# Mutating a minibinder against a bacterial isochorismatase-like domain-containing protein

The target was a bacterial isochorismatase-like domain-containing protein.

Target sequence: MMKSCTAFLIIDVQVGSFEERKVLYNRTELLRVIQLLISKARSASAPIFYMKFNGKSGSSLRQGTPGWEIHKSIAPATGDVVLEKNHPDSFHKTSLQQELEMRNINRVVIAGIQSEICIDATCRRAYSLGYDVTLVKNGHSTYNSTVLSASQIIKHHNEIIGQWFASVKNSESIEF

Starting binder sequence: SAQARRPRGAAEERIARRARFLERMGLSPEIIAEARREAERAMRRYLGQGNARGAYRAINEIFERRLRENQ

Modelled complex:
Amino acid sequence: MMKSCTAFLIIDVQVGSFEERKVLYNRTELLRVIQLLISKARSASAPIFYMKFNGKSGSSLRQGTPGWEIHKSIAPATGDVVLEKNHPDSFHKTSLQQELEMRNINRVVIAGIQSEICIDATCRRAYSLGYDVTLVKNGHSTYNSTVLSASQIIKHHNEIIGQWFASVKNSESIEF
Amino acid sequence: SAQARRPRGAAEERIARRARFLERMGLSPEIIAEARREAERAMRRYLGQGNARGAYRAINEIFERRLRENQ
């Protein structure tokens, strides 16, 4: 019986996303959930990948600034993989697929920011590339838009992604 | 992990989700059953080779083709 080889992908959880001017929905819970999953992943010896988005001048995520750094409460450890990206899709023009293939990964568990942008794009791409995708139901978040609240966006994306692209699971029920 | 997700279970779940989608699109039970059988054969082949991602990709392709051919 073939065993699943699972990676934990943490998308764009960077200091600048938590600035006071922007109100990231449920930010304390998001960090707590990611910390729990990091602990679970390490207990299972599952590799952990961090994606860092390279923002442009004027962005809270501008490359090389304090805001660009991974949030300290979930900081990478020695041996974790940290990859930079310039696009919402974490696979696009990055070495993510190569790094996953080298480790014989066939399943990815995804958490991070933003629910409707990088999380959405990455889930869909991972599905199309043939990965078994698990989206952490309570492990992604976003901001209010001019049309929808952050909570509406999160709920909507859990529903839609779960219909086709991923298994959507609460952090407590996720195993690596 | 005691509850680590198994590739066979993941492939079977993927087949079930794609079959439900074909039902919503109005394809006949016979066409859906044919799609399921083809996908199950591909799943067994790829998993027998230790190639879980190959199985998942094959399932995607089979159901996409069946939808395309029967619209």
């Amino acid at each position: 019986m073939m065993k699943s080889c699972t990676a934990f992908l943490i998308i764009d959880v960077q200091v600048g996303s938590f600035e006071e001017r922007k109100v990231l929905y449920n930010r304390t819970e998001l960090l707590r959930v990611i910390q729990l999953l990091i602990s679970k992943a390490r207990s299972a010896s599952a590799p952990i990948f961090y994606m860092k988005f390279n923002g442009k001048s004027g962005s809270s995520l501008r490359q090389g600034t304090p805001g660009w750094e991974i949030h300290k409460s979930i900081a990478p450890a020695t041996g974790d993989v940290v990859l930079e990206k310039n696009h919402p899709d974490s696979f696009h023009k990055t070495s993510l697929q190569q790094e996953l293939e080298m480790r014989n990964i066939n399943r990815v568990v995804i958490a991070g920011i933003q629910s409707e942008i990088c999380i959405d794009a990455t889930c869909r791409r991972a599905y199309s590339l043939g990965y078994d995708v698990t989206l952490v139901k309570n492990g992604h978040s976003t901001y209010n838009s001019t049309v929808l609240s952050a909570s509406q966006i999160i709920k909507h994306h859990n529903e839609i992604i779960g219909q086709w692209f991923a298994s959507v699971k609460n952090s407590e029920s996720i195993e690596f | 992990s005691a509850q680590a997700r198994r590739p066979r279970g993941a492939a079977e779940e993927r087949i079930a989700r794609r079959a439900r989608f074909l039902e919503r699109m109005g394809l006949s039970p016979e066409i859906i059953a044919e799609a399921r059988r083809e996908a199950e054969r591909a799943m067994r082949r790829y998993l027998g080779q230790g190639n879980a991602r190959g199985a998942y990709r094959a399932i995607n392709e089979i159901f996409e083709r069946r939808l395309r051919e029967n619209q």

All structures and binding outcomes described here were predicted computationally, not measured.

## Round 1: R6W and R53Q

Mutating R to W at position 6 and R to Q at position 53 was predicted to diminish binding, so the starting design remained the parent. Binder R6 had touched target M1. Binder R53, in helix 3, had formed a salt bridge with target E101, packed against N106 and Y131, and hydrogen-bonded to the L129 backbone. The variant could not be placed reliably, possibly because glutamine lacks arginine's charge and reach.

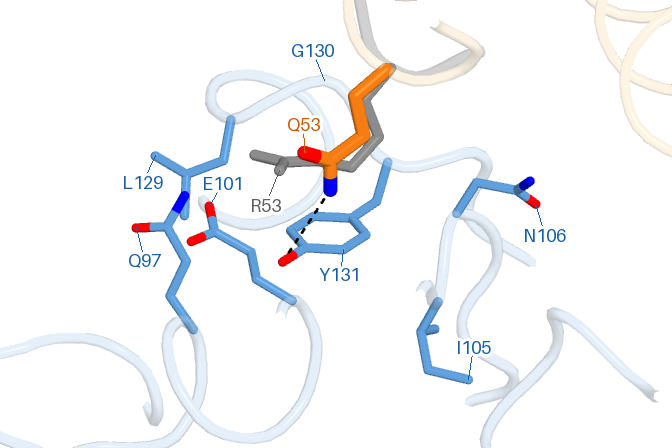
R53Q, with the old side chain gray, the new one orange, and target residues including E101, N106 and Y131 blue. Each close-up shows one of several predicted models, with close polar atoms joined by dashes; the text follows the consensus of the predictions, so the two can differ.

## Round 2: R24Q and F63Q

Predicted affinity increased with R to Q at position 24 and F to Q at position 63. Neither original residue had made steady contact. Binder Q24 still made none, but Q63 in helix 3 packed against target W164. Elsewhere, binder R17 gained target Q163, while binder R5 and P7 lost target S167 and M2, respectively. The new packing may have helped, although neither mutation was tested alone. Both were carried forward.

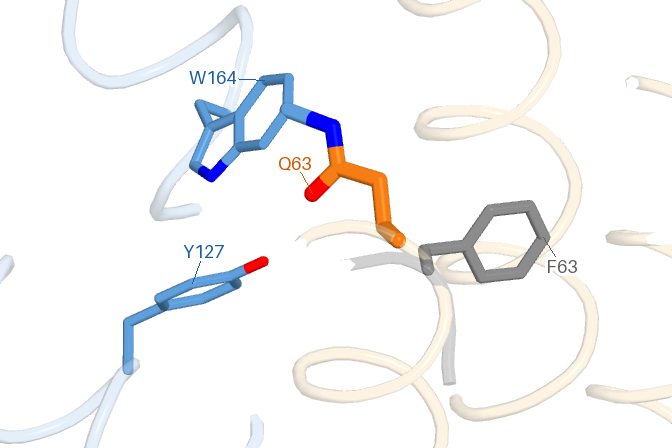
F63Q beside target Y127 and W164.

## Round 3: R5M and A10L

Changing R to M at position 5 and A to L at position 10 was predicted to be severely damaging, and the parent was kept. In its helix 1, R5 had lacked a steady partner, whereas A10 had rested against target D132. No dependable binding mode emerged; leucine may have been too bulky beside that aspartate.

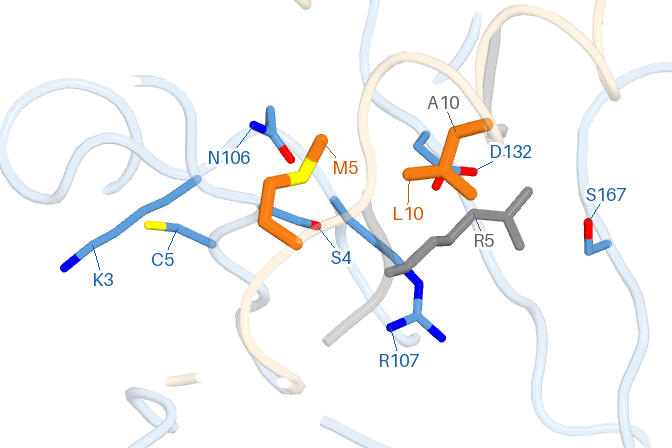
R5M and A10L overlaid on the parent's pose, near target S4, R107 and D132.

## Round 4: A2R and R17L

The predicted effect of A to R at position 2 and R to L at position 17 was negative, and both were dropped. Position 2 made no lasting contact either way. Binder R17, in helix 1, had packed against target Q163 and hydrogen-bonded to S167. Leucine, whose side chain cannot form that bond, only grazed target G162 and Q163. New contacts from binder R5 and P7 to target S4 and M2 apparently did not compensate.

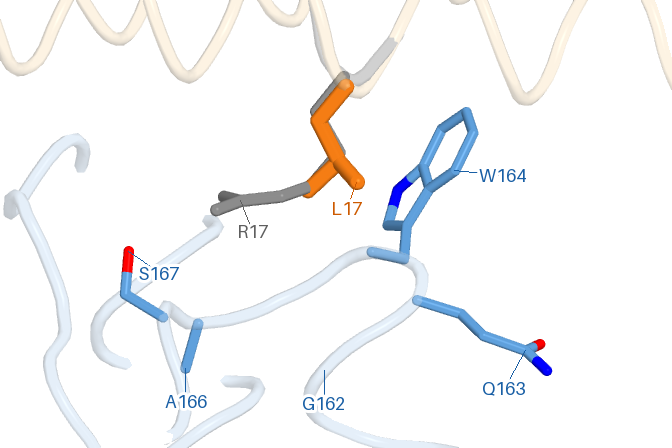
R17L near target G162, Q163 and S167.

## Round 5: E13Q and R53H

With E to Q at position 13 and R to H at position 53, the modelled interface deteriorated sharply, and the parent stood. Binder E13 had hydrogen-bonded to target S167, and binder R53 had paired with target E101. The variant's placement was uncertain, but a short, mostly neutral histidine was unlikely to preserve the salt bridge.

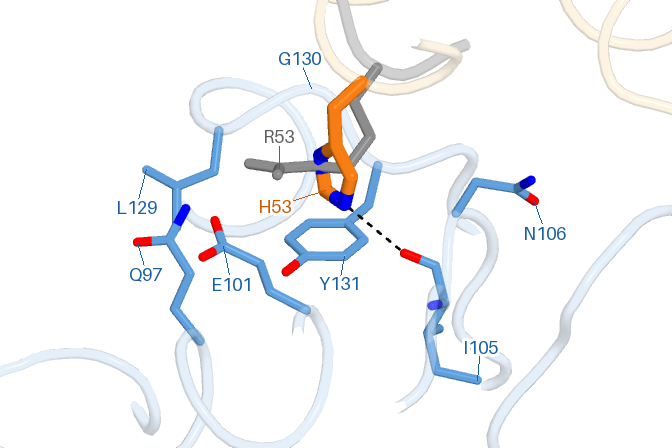
R53H near target E101, L129 and Y131.

## Round 6: S1W and L47E

Predicted affinity decreased steeply with S to W at position 1 and L to E at position 47, and neither was kept. Binder S1, at the terminus, and L47, in helix 2, had no stable target partners, so the contacts did not explain why the variant lacked a convincing pose.

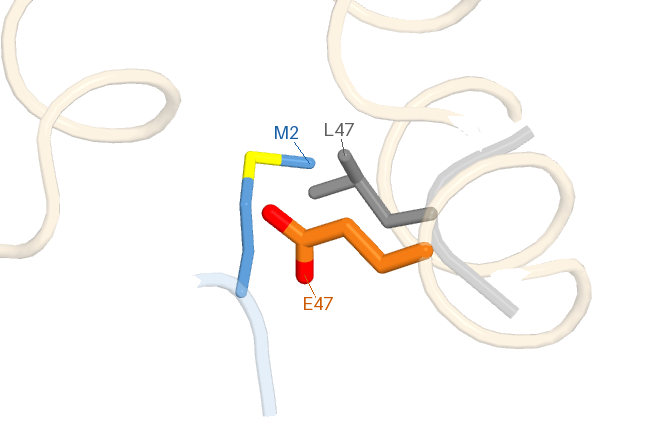
L47E with target M2.

## Round 7: R5N and E13Y

Mutating R to N at position 5 and E to Y at position 13 was predicted to diminish binding greatly, leaving the parent unchanged. Of these binder residues, only E13 had consistently engaged the target, at S167. No reliable complex emerged, perhaps because the aromatic ring could not reproduce glutamate's hydrogen-bond geometry.

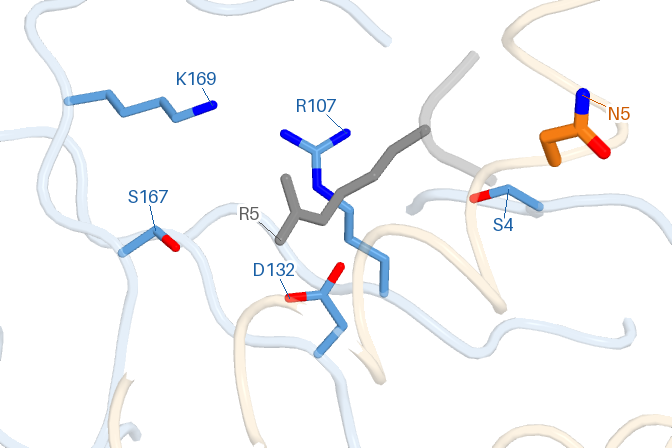
R5N overlaid on the parent's pose, near target S4, D132 and S167.

## Round 8: E13L and R53T

The predicted effect of E to L at position 13 and R to T at position 53 was strongly negative, and the pair was discarded. The variant had no well-defined pose. Leucine cannot hydrogen-bond through its side chain and threonine is uncharged, so the links to target S167 and E101 were probably both lost.

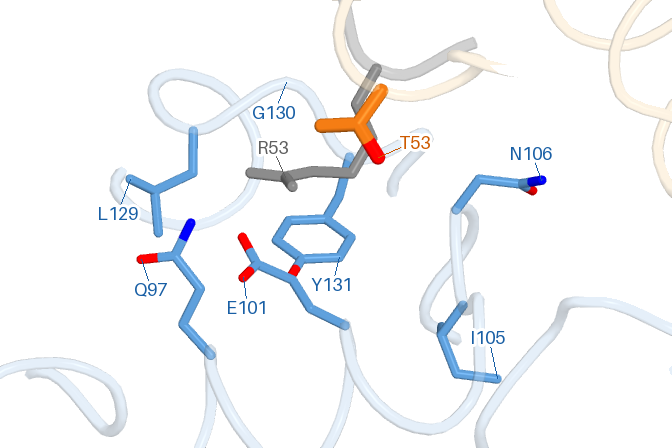
R53T near target E101, N106 and Y131.

## Round 9: A4E and R53Q

Combining A to E at position 4 with R to Q at position 53 was predicted to be highly damaging, and the parent remained. Binder A4 had made no regular contact. As in round 1, glutamine removed the charge facing target E101, a plausible but unisolated cause of the uncertain placement.

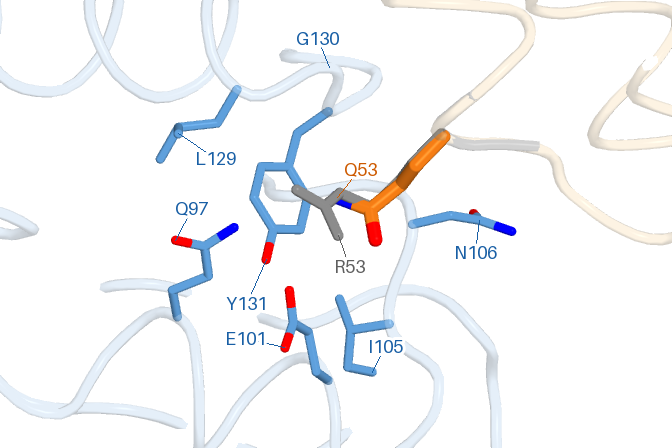
R53Q near target E101, G130 and Y131.

## Round 10: F21T and R53K

The modelled interface deteriorated greatly after F to T at position 21 and R to K at position 53, and neither was retained. Binder F21 had packed against target W164, and threonine offered less surface. Lysine kept the charge of binder R53 but not its flat guanidinium group. Either loss could have accounted for the unresolved binding mode.

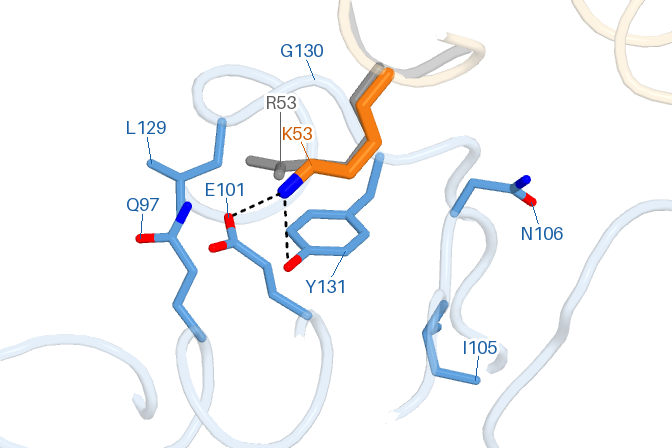
R53K near target E101, N106 and L129.

## Round 11: A10K and R17S

With A to K at position 10 and R to S at position 17, predicted affinity decreased sharply, and the parent was kept. No trustworthy pose was found. Despite its complementary charge, lysine may have crowded target D132, while serine was probably too short to span target Q163 and S167.

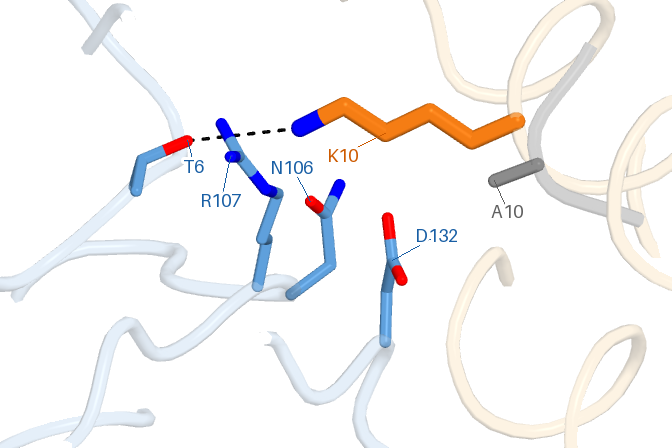
A10K near target N106, R107 and D132.

## Round 12: R5N and R53V

Changing R to N at position 5 and R to V at position 53 was predicted to be damaging, and both were dropped. Position 5 still lacked steady contact. Binder V53 kept the packing against target N106, G130 and Y131 but lost the E101 salt bridge and L129 hydrogen bond, suggesting that packing alone was insufficient. Binder E13 and R17 also lost their bonds to target S167, and R17 its contact with target Q163.

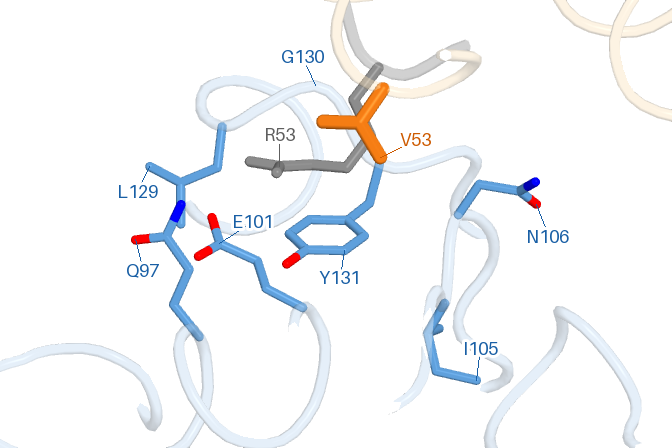
R53V near target N106, G130 and Y131.

## Round 13: R18L and L47F

Mutating R to L at position 18 and L to F at position 47 had a strongly negative predicted effect, so the parent stood. Binder R18, in helix 1, had hydrogen-bonded to target Y127 and lain against W164; binder L47 had no steady partner. Losing that polar bond may have contributed to the variant's ill-defined placement.

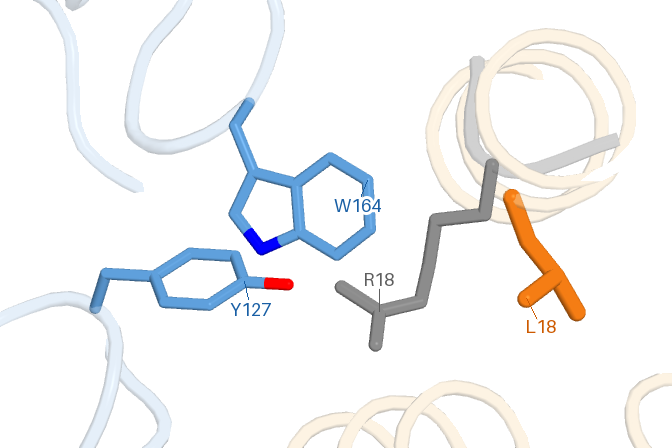
R18L overlaid on the parent's pose, beside target Y127 and W164.

## Round 14: E13L and L67M

Together, E to L at position 13 and L to M at position 67 were predicted to diminish binding and were not kept. Binder L13 merely brushed target S167, where glutamate had formed a hydrogen bond. Position 67 made no persistent contact in either form, making the lost bond the likelier explanation.

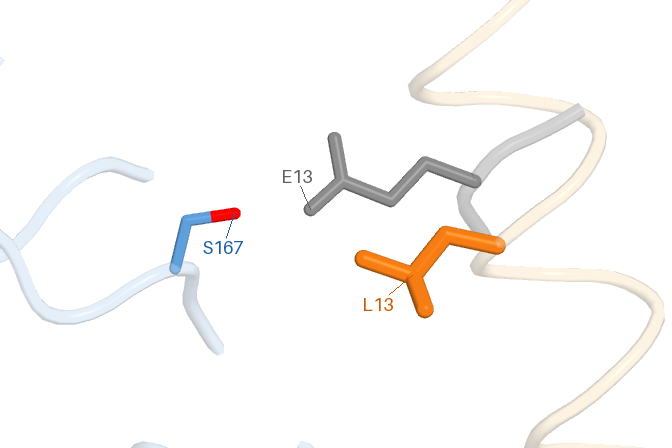
E13L beside target S167.

## Round 15: E13V and L47K

The modelled interface deteriorated severely with E to V at position 13 and L to K at position 47, and the parent remained. The variant could not be positioned with confidence. Valine lacked a polar group for target S167, although a charge at binder position 47 may also have mattered indirectly.

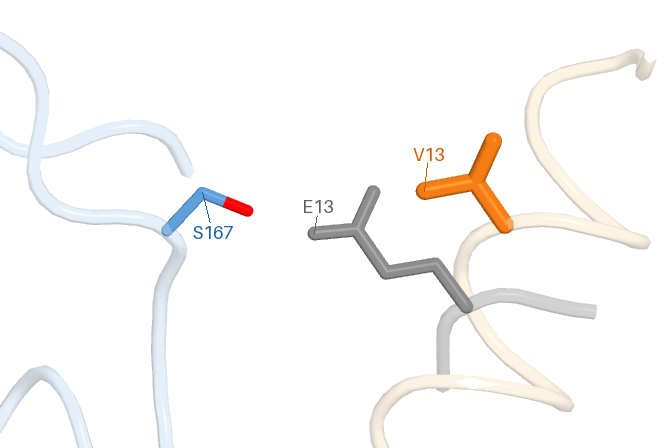
E13V beside target S167.

## Round 16: P7E and R18H

Changing P to E at position 7 and R to H at position 18 was predicted to boost binding greatly, and both were adopted. Binder P7 had only skimmed target N106, whereas E7 hydrogen-bonded to it. Binder H18 retained arginine's bond to target Y127 and packing against W164, adding Y127 packing and a bond to the W164 backbone. Its compact polar ring may have suited this aromatic pair, although the mutations' contributions were not separated. Binder Q3, R17 and F21 gained target C5, A166 and Q163, respectively, while binder Y56 lost target Y131.

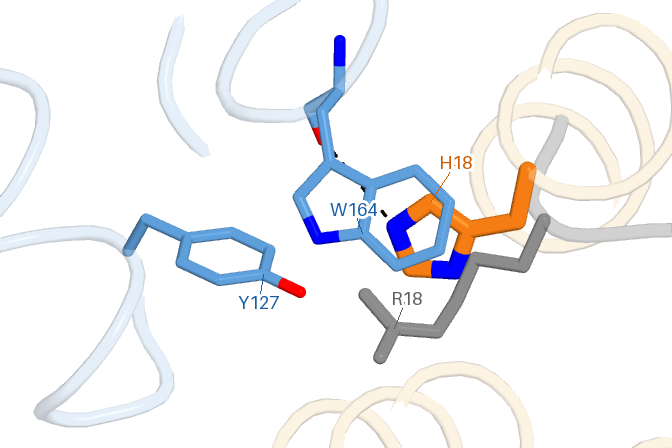
R18H beside target Y127 and W164.

## The design carrying P7E, R18H, R24Q and F63Q

The best design combined the mutations of rounds 2 and 16. Its interface was confidently modelled, and its predicted binding far exceeded that of the start.

Final binder sequence: SAQARRERGAAEERIARHARFLEQMGLSPEIIAEARREAERAMRRYLGQGNARGAYRAINEIQERRLRENQ

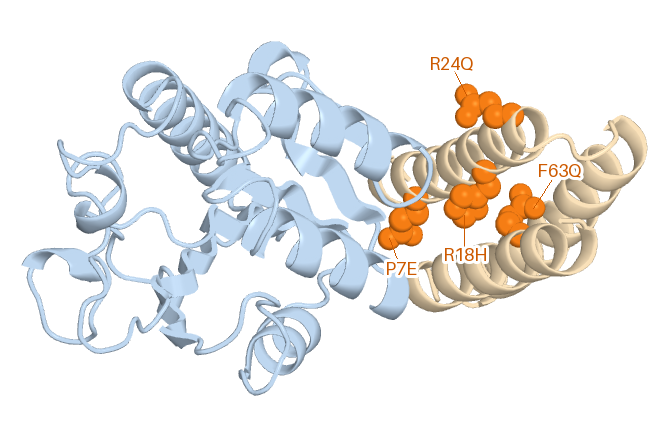
The final complex, with the target pale blue, the binder pale orange and the mutated side chains as orange spheres.

## What the predictions favored

Binder helices 1 and 3 carried the interface. The predictions favored arginine at position 53 for target E101 and L129, and the hydrogen-bonding binder residues E13 and R17 for target S167. Around target Y127 and W164, they favored rings and polar groups: binder H18, F21 and Q63, alongside the unvaried R14, L22, N60 and E64. Binder E7 offered target N106 a polar partner, and the small binder A10 fitted against target D132.

The predictions disfavored replacing binder R53, even with lysine, enlarging A10, placing hydrophobic residues at positions 13, 17 or 18, and changing L47, whose role remained unexplained. Because every mutation came in a pair, these preferences were inferences.